Interviewer: The target is a transcriptional repressor from Spirochaetales.

Target sequence: MEGKERTRKRSRQREEILAVLRSTKEHPTAAMLHSAARKRIPRLSLGTVYRNLDVLEEMGLVLHIRNGNAQDRFDGDVSPHYHFVCDVCGAVLDMALPYRPELDEAATREGFRVLGHRLDFHGTCPACSKP

Starting minibinder: MLLAKRKYGDAIVSFFFIRDENGEKYFVIIIEGEDPDLVNEKLDIAVEVLLEKAGKPVVHYNDDPDDPSYEIYVKVKSKEQAIKLAEEVIKKLN

The predicted pose of the binder on its target:
Amino acid sequence: MEGKERTRKRSRQREEILAVLRSTKEHPTAAMLHSAARKRIPRLSLGTVYRNLDVLEEMGLVLHIRNGNAQDRFDGDVSPHYHFVCDVCGAVLDMALPYRPELDEAATREGFRVLGHRLDFHGTCPACSKP
Amino acid sequence: MLLAKRKYGDAIVSFFFIRDENGEKYFVIIIEGEDPDLVNEKLDIAVEVLLEKAGKPVVHYNDDPDDPSYEIYVKVKSKEQAIKLAEEVIKKLN
Repeated sequence: MEGKERTRKRSRQREEILAVLRSTKEHPTAAMLHSAARKRIPRLSLGTVYRNLDVLEEMGLVLHIRNGNAQDRFDGDVSPHYHFVCDVCGAVLDMALPYRPELDEAATREGFRVLGHRLDFHGTCPACSKP
Repeated sequence: MLLAKRKYGDAIVSFFFIRDENGEKYFVIIIEGEDPDLVNEKLDIAVEVLLEKAGKPVVHYNDDPDDPSYEIYVKVKSKEQAIKLAEEVIKKLN
């Protein structure tokens, strides 16, 4: 019998939110996910979407991309990769820059117990940099 | 955005600052647990604090049979207001 206190029960609402997130190549906001998920769960509330995104992030199944001047975005691809956040238009883009596991190794050499790293670049995207 | 999370026995009370598709801002308290008496106790406290400190909340029951919860919404002007409300509710829940 499983006795872990941190194991979350299965939830149809949570599974649908995750499926919607994984079905898109965009980095949607919680409101965008809510709109899409209501197609199959018409009574789904926005609060429930936020709660389930928090649970999914805790489970390591979703990345939460903080966006200081705009609404936060979410990524269903949890594989190691980086993002660029445009400070002008709010776009969140996947970086082609390869993941750098040596950053974790460098931090470990300083004596920390390293569980991973996240890296988001900020600046002006190519579309917004046009003269 | 999750502002805070607290456990009281098997009840979990979560505090969020959220924005809807129109940009409207809310402070939301979500209460879940398997003991209905404990959940109702925390729900009553949260609603009472919000009536006093913020305004008339809207209570929504998420009737998901696998993961039911109560959701308590009040409009706010800012994230800072939501943080202060969360602190006030937590004081009364303890």

Designer: All structures and binding effects here are computed estimates that only experiments could confirm.

Interviewer: The first trial makes binder mutations S69->Y and Y73->M. S69 grazes target R51, and Y73 hydrogen-bonds to the backbone of target G47. Does the variant bind more tightly?

Designer: No, predicted binding is weaker. Y69 gains contact with target T48 and R51, but M73 holds nothing steadily, and binder D64 loses its contacts. The losses probably outweigh the gain.

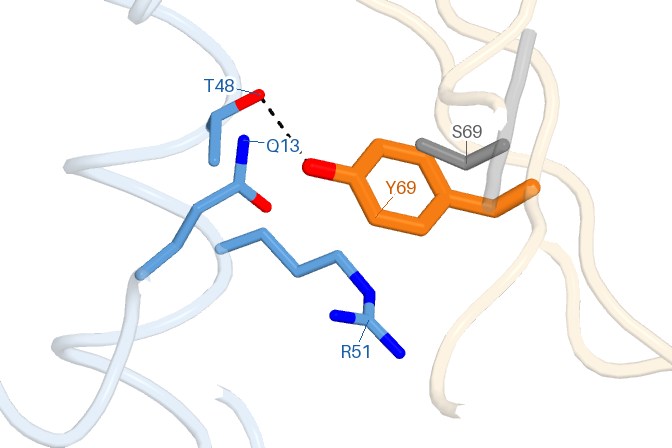
S69->Y with target Q13, T48 and R51; old side chains are gray, new ones orange and target residues blue. Dashes in these pictures mark polar contacts in a single prediction; some don't hold up in repeat predictions, and the text doesn't count them.

Interviewer: Binder E71, on strand 5, hydrogen-bonds to target S45 and T48 and rests against G47. What does E71->K do to engagement?

Designer: Probably far weaker engagement, with no reliable binding pose. Glutamate accepts hydrogen bonds from those hydroxyls and the T48 backbone, a job lysine's positive amine likely cannot take over.

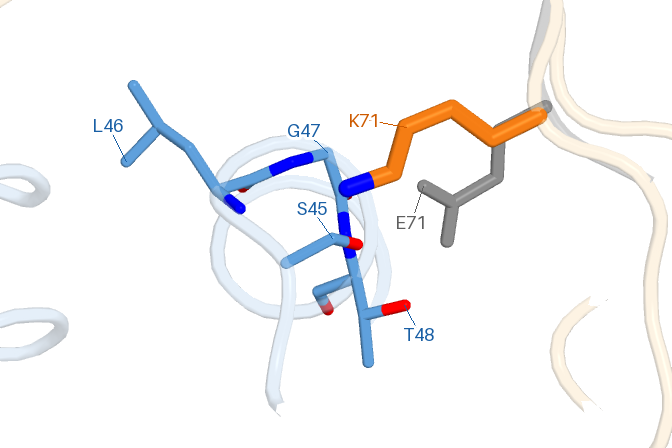
E71->K, laid onto the earlier design's pose, with target S45, G47 and T48.

Interviewer: Binder F16, on strand 2, lies against target Y50, R51 and D54. How does F16->A affect the bound state?

Designer: It is strongly destabilised in the model. Alanine makes no lasting contact, suggesting that this patch needs a broad nonpolar surface to cover it.

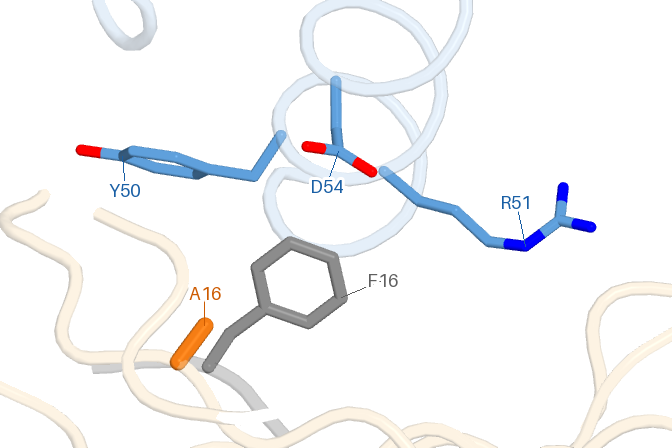
F16->A with target Y50, R51 and D54.

Interviewer: Binder K5 forms salt bridges with target D54 and E58, and binder E32 with target R8 and R51. Do K5->F and E32->L undermine the running best, still the starting design?

Designer: Yes, severely, by prediction. F5 has no stable partner, and L32 merely leans on R51. Greasy side chains probably suit these charged partners poorly, though the two effects cannot be separated.

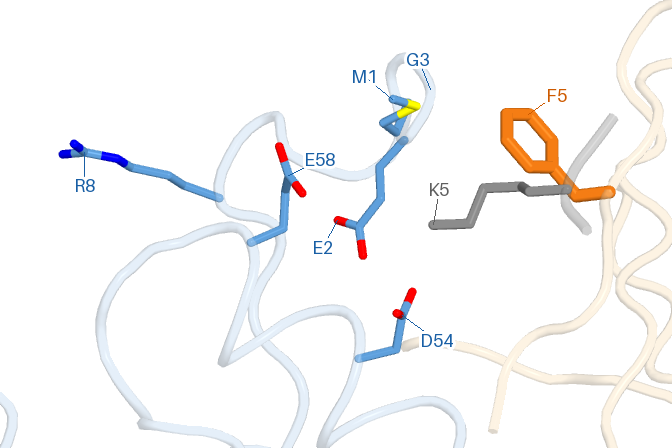
K5->F with target R8, D54 and E58.

Interviewer: Binder I18, on strand 2, touches target L46 and Y50. Is binding gained or reduced with I18->A?

Designer: Gained, the model says, so the mutation is kept. A18 still touches Y50, while binder E21 gains a hydrogen bond to target S35 and a salt bridge with R38. Less bulk may let this edge settle closer.

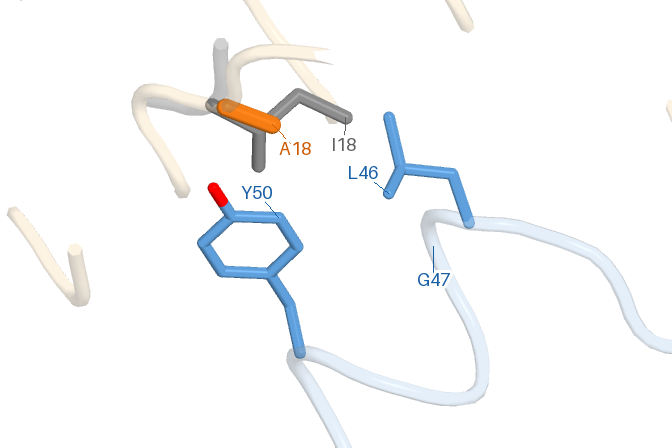
I18->A with target L46, G47 and Y50.

Interviewer: Binder F16 and A18 both contact target Y50. With F16->E and A18->N, is binding tighter than in the running best?

Designer: No, it is predicted to be far weaker, and no convincing pose emerges. Both mutations put polar groups against an aromatic ring, and losing F16 alone is already costly.

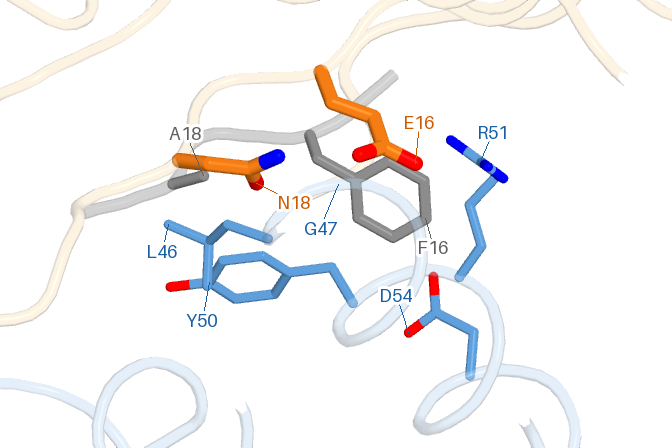
F16->E and A18->N with target L46, Y50, R51 and D54.

Interviewer: Binder E32 pairs with target R8 and R51, and loop residue D64 contacts target S11 and Q13. What do you expect from E32->A with D64->T?

Designer: Probably weaker engagement. A32 only brushes R51, and T64 only brushes Q13. Removing two acids likely hurts against so arginine-rich a surface.

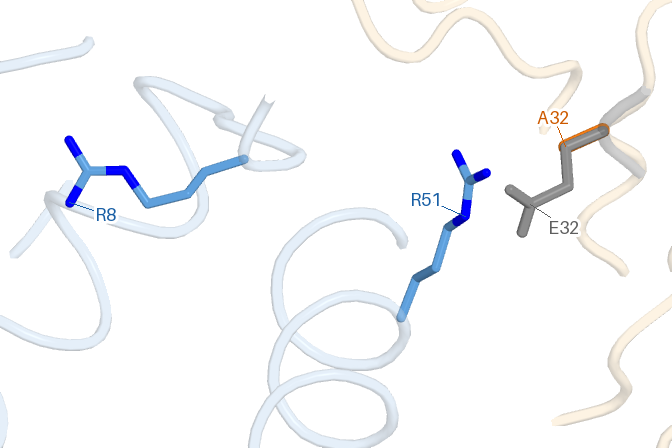
E32->A with target R8 and R51.

Interviewer: Binder R19 makes a backbone hydrogen bond to target Y50 and rests on target Q71, while binder P65 has no regular partner. How would you characterise R19->F with P65->K?

Designer: The modelled bound state is essentially unaltered, so neither is kept. F19 preserves both contacts, presumably because neither needs arginine's charge, and K65 stays unengaged.

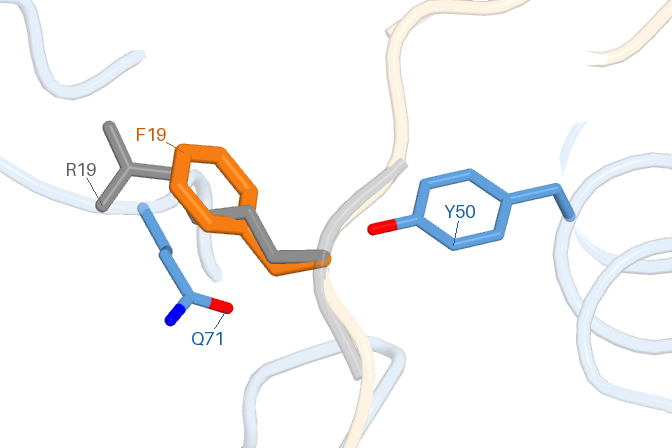
R19->F with target Y50 and Q71.

Interviewer: Binder N40, in helix 1, makes no steady contact, and D64 hydrogen-bonds to target S11 and touches Q13. Do N40->L and D64->E undermine the running best?

Designer: No, they are predicted to build on it, and both carry forward. E64 keeps those contacts and adds hydrogen bonds to the backbone of target R12 and Q13. Its longer reach is a plausible cause, though L40, still out of contact, may contribute.

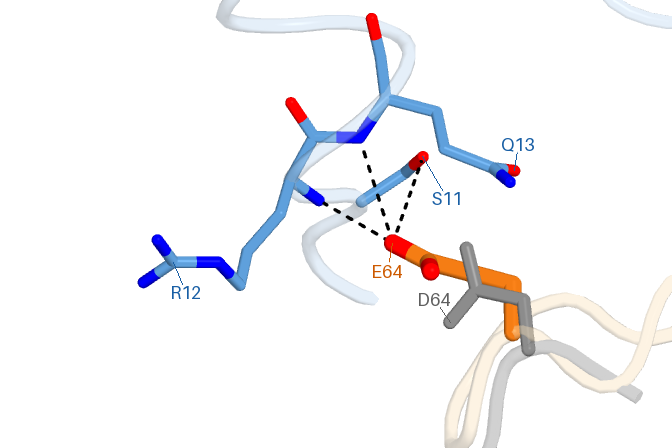
D64->E with target S11, R12 and Q13.

Interviewer: Neither binder S14, on strand 2, nor L50, in helix 1, holds the target. Is binding gained or reduced with S14->R and L50->P?

Designer: Gained, by prediction, and both join the running best. Binder R14 lies along target R51 and forms a salt bridge with D54, which may outweigh the repulsion between the arginines. P50 makes no lasting contact, and its share is unknown.

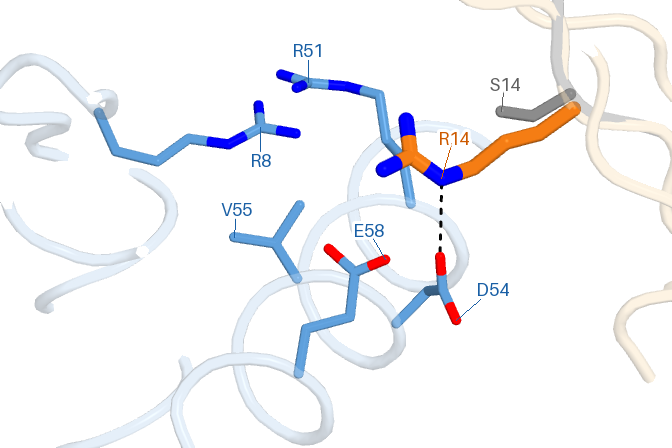
S14->R with target R51, D54, V55 and E58.

Interviewer: Binder R19 still contacts target Y50 and Q71, and binder L51 has no steady partner. Do R19->Y and L51->E tighten binding?

Designer: No, computed binding is essentially unchanged. Y19 keeps both contacts and E51 finds none. Binder K5 loses its bridge to target D54 at no evident cost.

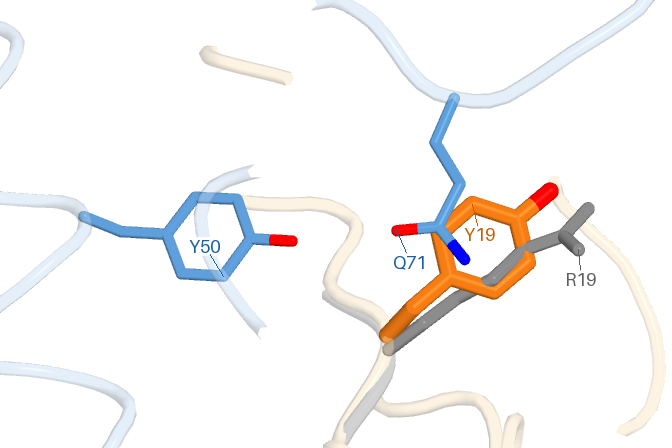
R19->Y with target Y50 and Q71.

Interviewer: And engagement with R19->Y plus L93->S, at a binder helix 2 position without target contacts?

Designer: Probably no change. Tyrosine again stands in for arginine, and S93 stays out of the interface.

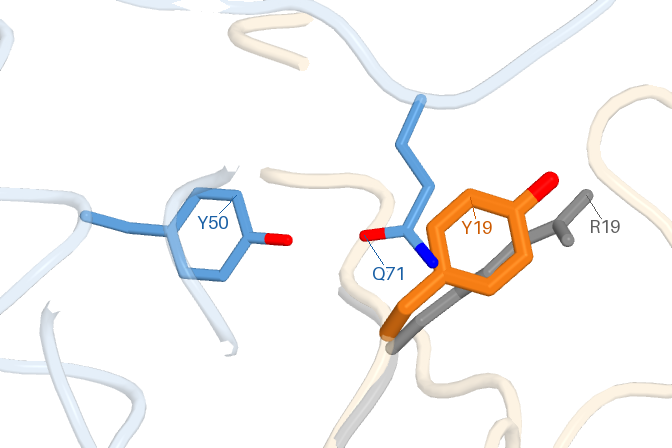
R19->Y with target Y50 and Q71.

Interviewer: How does the bound state respond to R19->Y with A46->S, at a noncontacting position in binder helix 1?

Designer: It is about the same in the model. S46 engages nothing, and Y19 retains the hydrogen bond to target Y50, as expected of one made through the backbone.

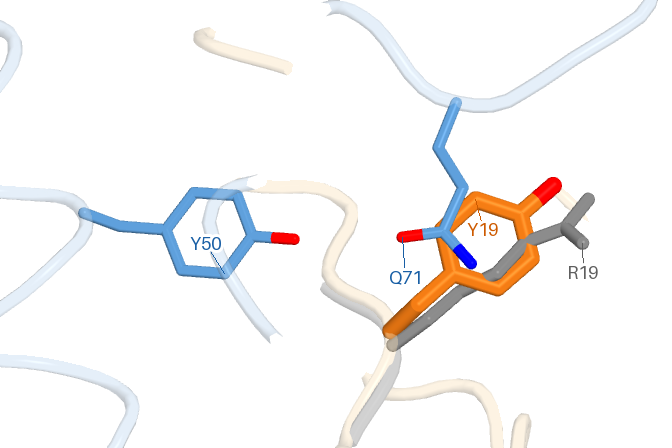
R19->Y with target Y50 and Q71.

Interviewer: On binder strand 3, Y26 skims target L46, and I30 sits against G47 and R51. Do Y26->W and I30->V undermine the running best?

Designer: No, the variant is predicted to keep pace. The larger ring still only skims L46, and valine covers the same residues as isoleucine.

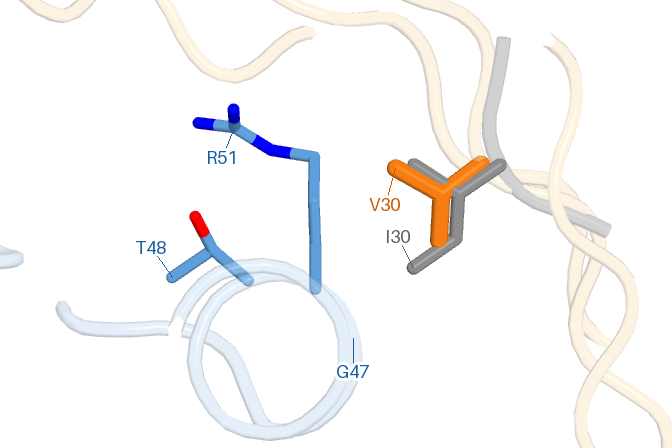
I30->V with target G47, T48 and R51.

Interviewer: Is binding gained or reduced when R19->Y and I30->V are combined?

Designer: Neither, by prediction. Both positions keep their contacts. Binder N62 and E64 lose some hydrogen bonds around target S11 to Q13 while binder D67 gains some, perhaps an even trade.

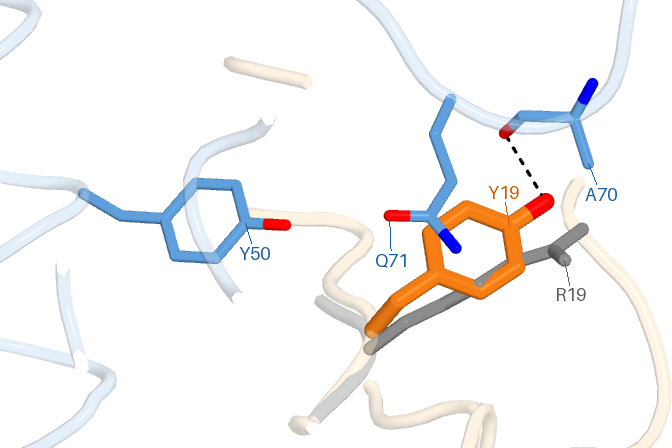
R19->Y with target Y50, A70 and Q71.

Interviewer: Binder A18 touches target Y50, and loop residue E21 holds target S35 and R38. Do A18->Y and E21->K bind more tightly?

Designer: No, modelled binding is weaker. Y18 adds contacts with target L46 and G47, but K21 loses both partners and binder R19 lets go. Bulk at 18, a positive charge near R38, or both could be responsible.

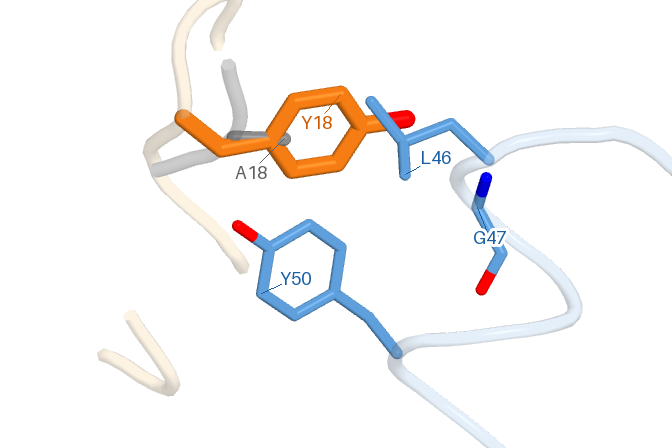
A18->Y with target L46, G47 and Y50.

Interviewer: Binder K5 pairs with target D54 and E58, and E71 hydrogen-bonds to target S45 and T48. What follows from K5->Q with E71->A?

Designer: Probably far weaker engagement, since the model cannot place the binder with confidence. Neither replacement is charged. Losing the E71 carboxylate might suffice, given the lysine result, but this trial does not isolate it.

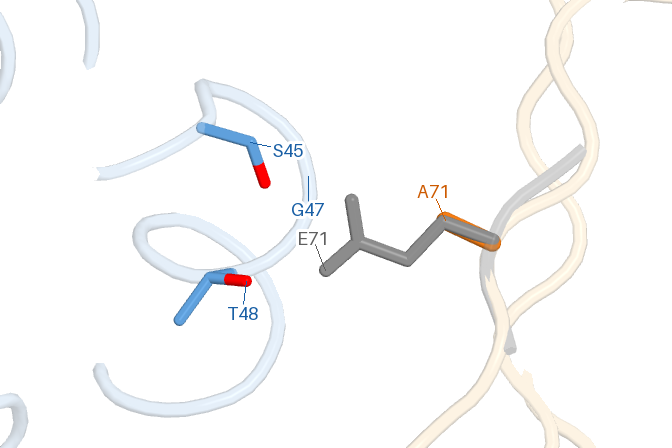
E71->A with target S45, G47 and T48.

Interviewer: What is the impact of I30->V alone, where the binder meets target G47 and R51?

Designer: The predicted bound state is about as stable. Valine keeps both contacts, although binder E71 drops one hydrogen bond to target T48. Isoleucine's extra carbon seems dispensable.

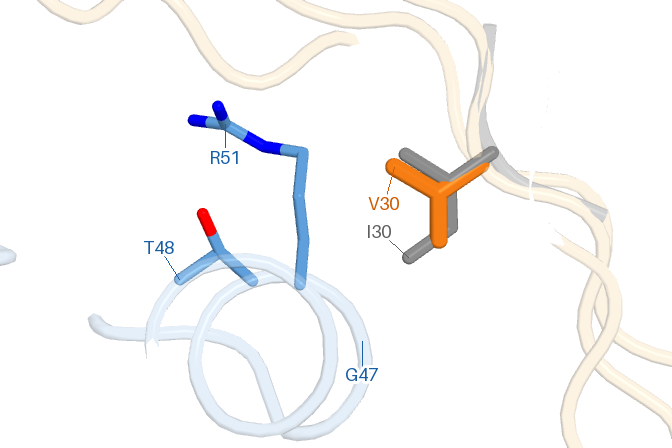
I30->V with target G47, T48 and R51.

Interviewer: Which design is best overall?

Designer: The one carrying S14->R, I18->A, N40->L, L50->P and D64->E. It is predicted to bind far better than the start, with a confidently modelled interface.

Final sequence: MLLAKRKYGDAIVRFFFARDENGEKYFVIIIEGEDPDLVLEKLDIAVEVPLEKAGKPVVHYNDEPDDPSYEIYVKVKSKEQAIKLAEEVIKKLN

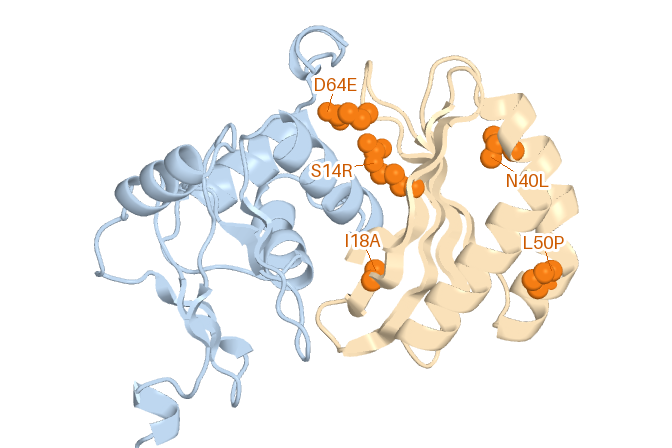
The final complex, with the target pale blue, the binder pale orange and side chains that differ from the start as orange spheres.

Interviewer: What does this target want from a binder?

Designer: The predictions favor a strand surface covering the target helix around G47 to D54. Binder F16 supplies a large nonpolar ring against target Y50 and R51, and E71 a carboxylate for S45 and T48. Position 18 does best small, position 30 accepts isoleucine or valine, and Y73 hydrogen-bonds to the target's G47 backbone.

Around that core, they favor complementary charge and hydrogen bonding, although this evidence comes from paired mutations and modelled contacts. Binder E21 meets target R38, E32 and D67 meet R51, and E64 reaches the backbone at R12 and Q13. Binder K5 and R14 face the acidic patch at target D54 and E58. Position 19 tolerates arginine, phenylalanine or tyrosine.

They argue against shrinking binder F16, reversing the charge at 71, or stripping salt bridges, even where a bulkier replacement adds contacts nearby.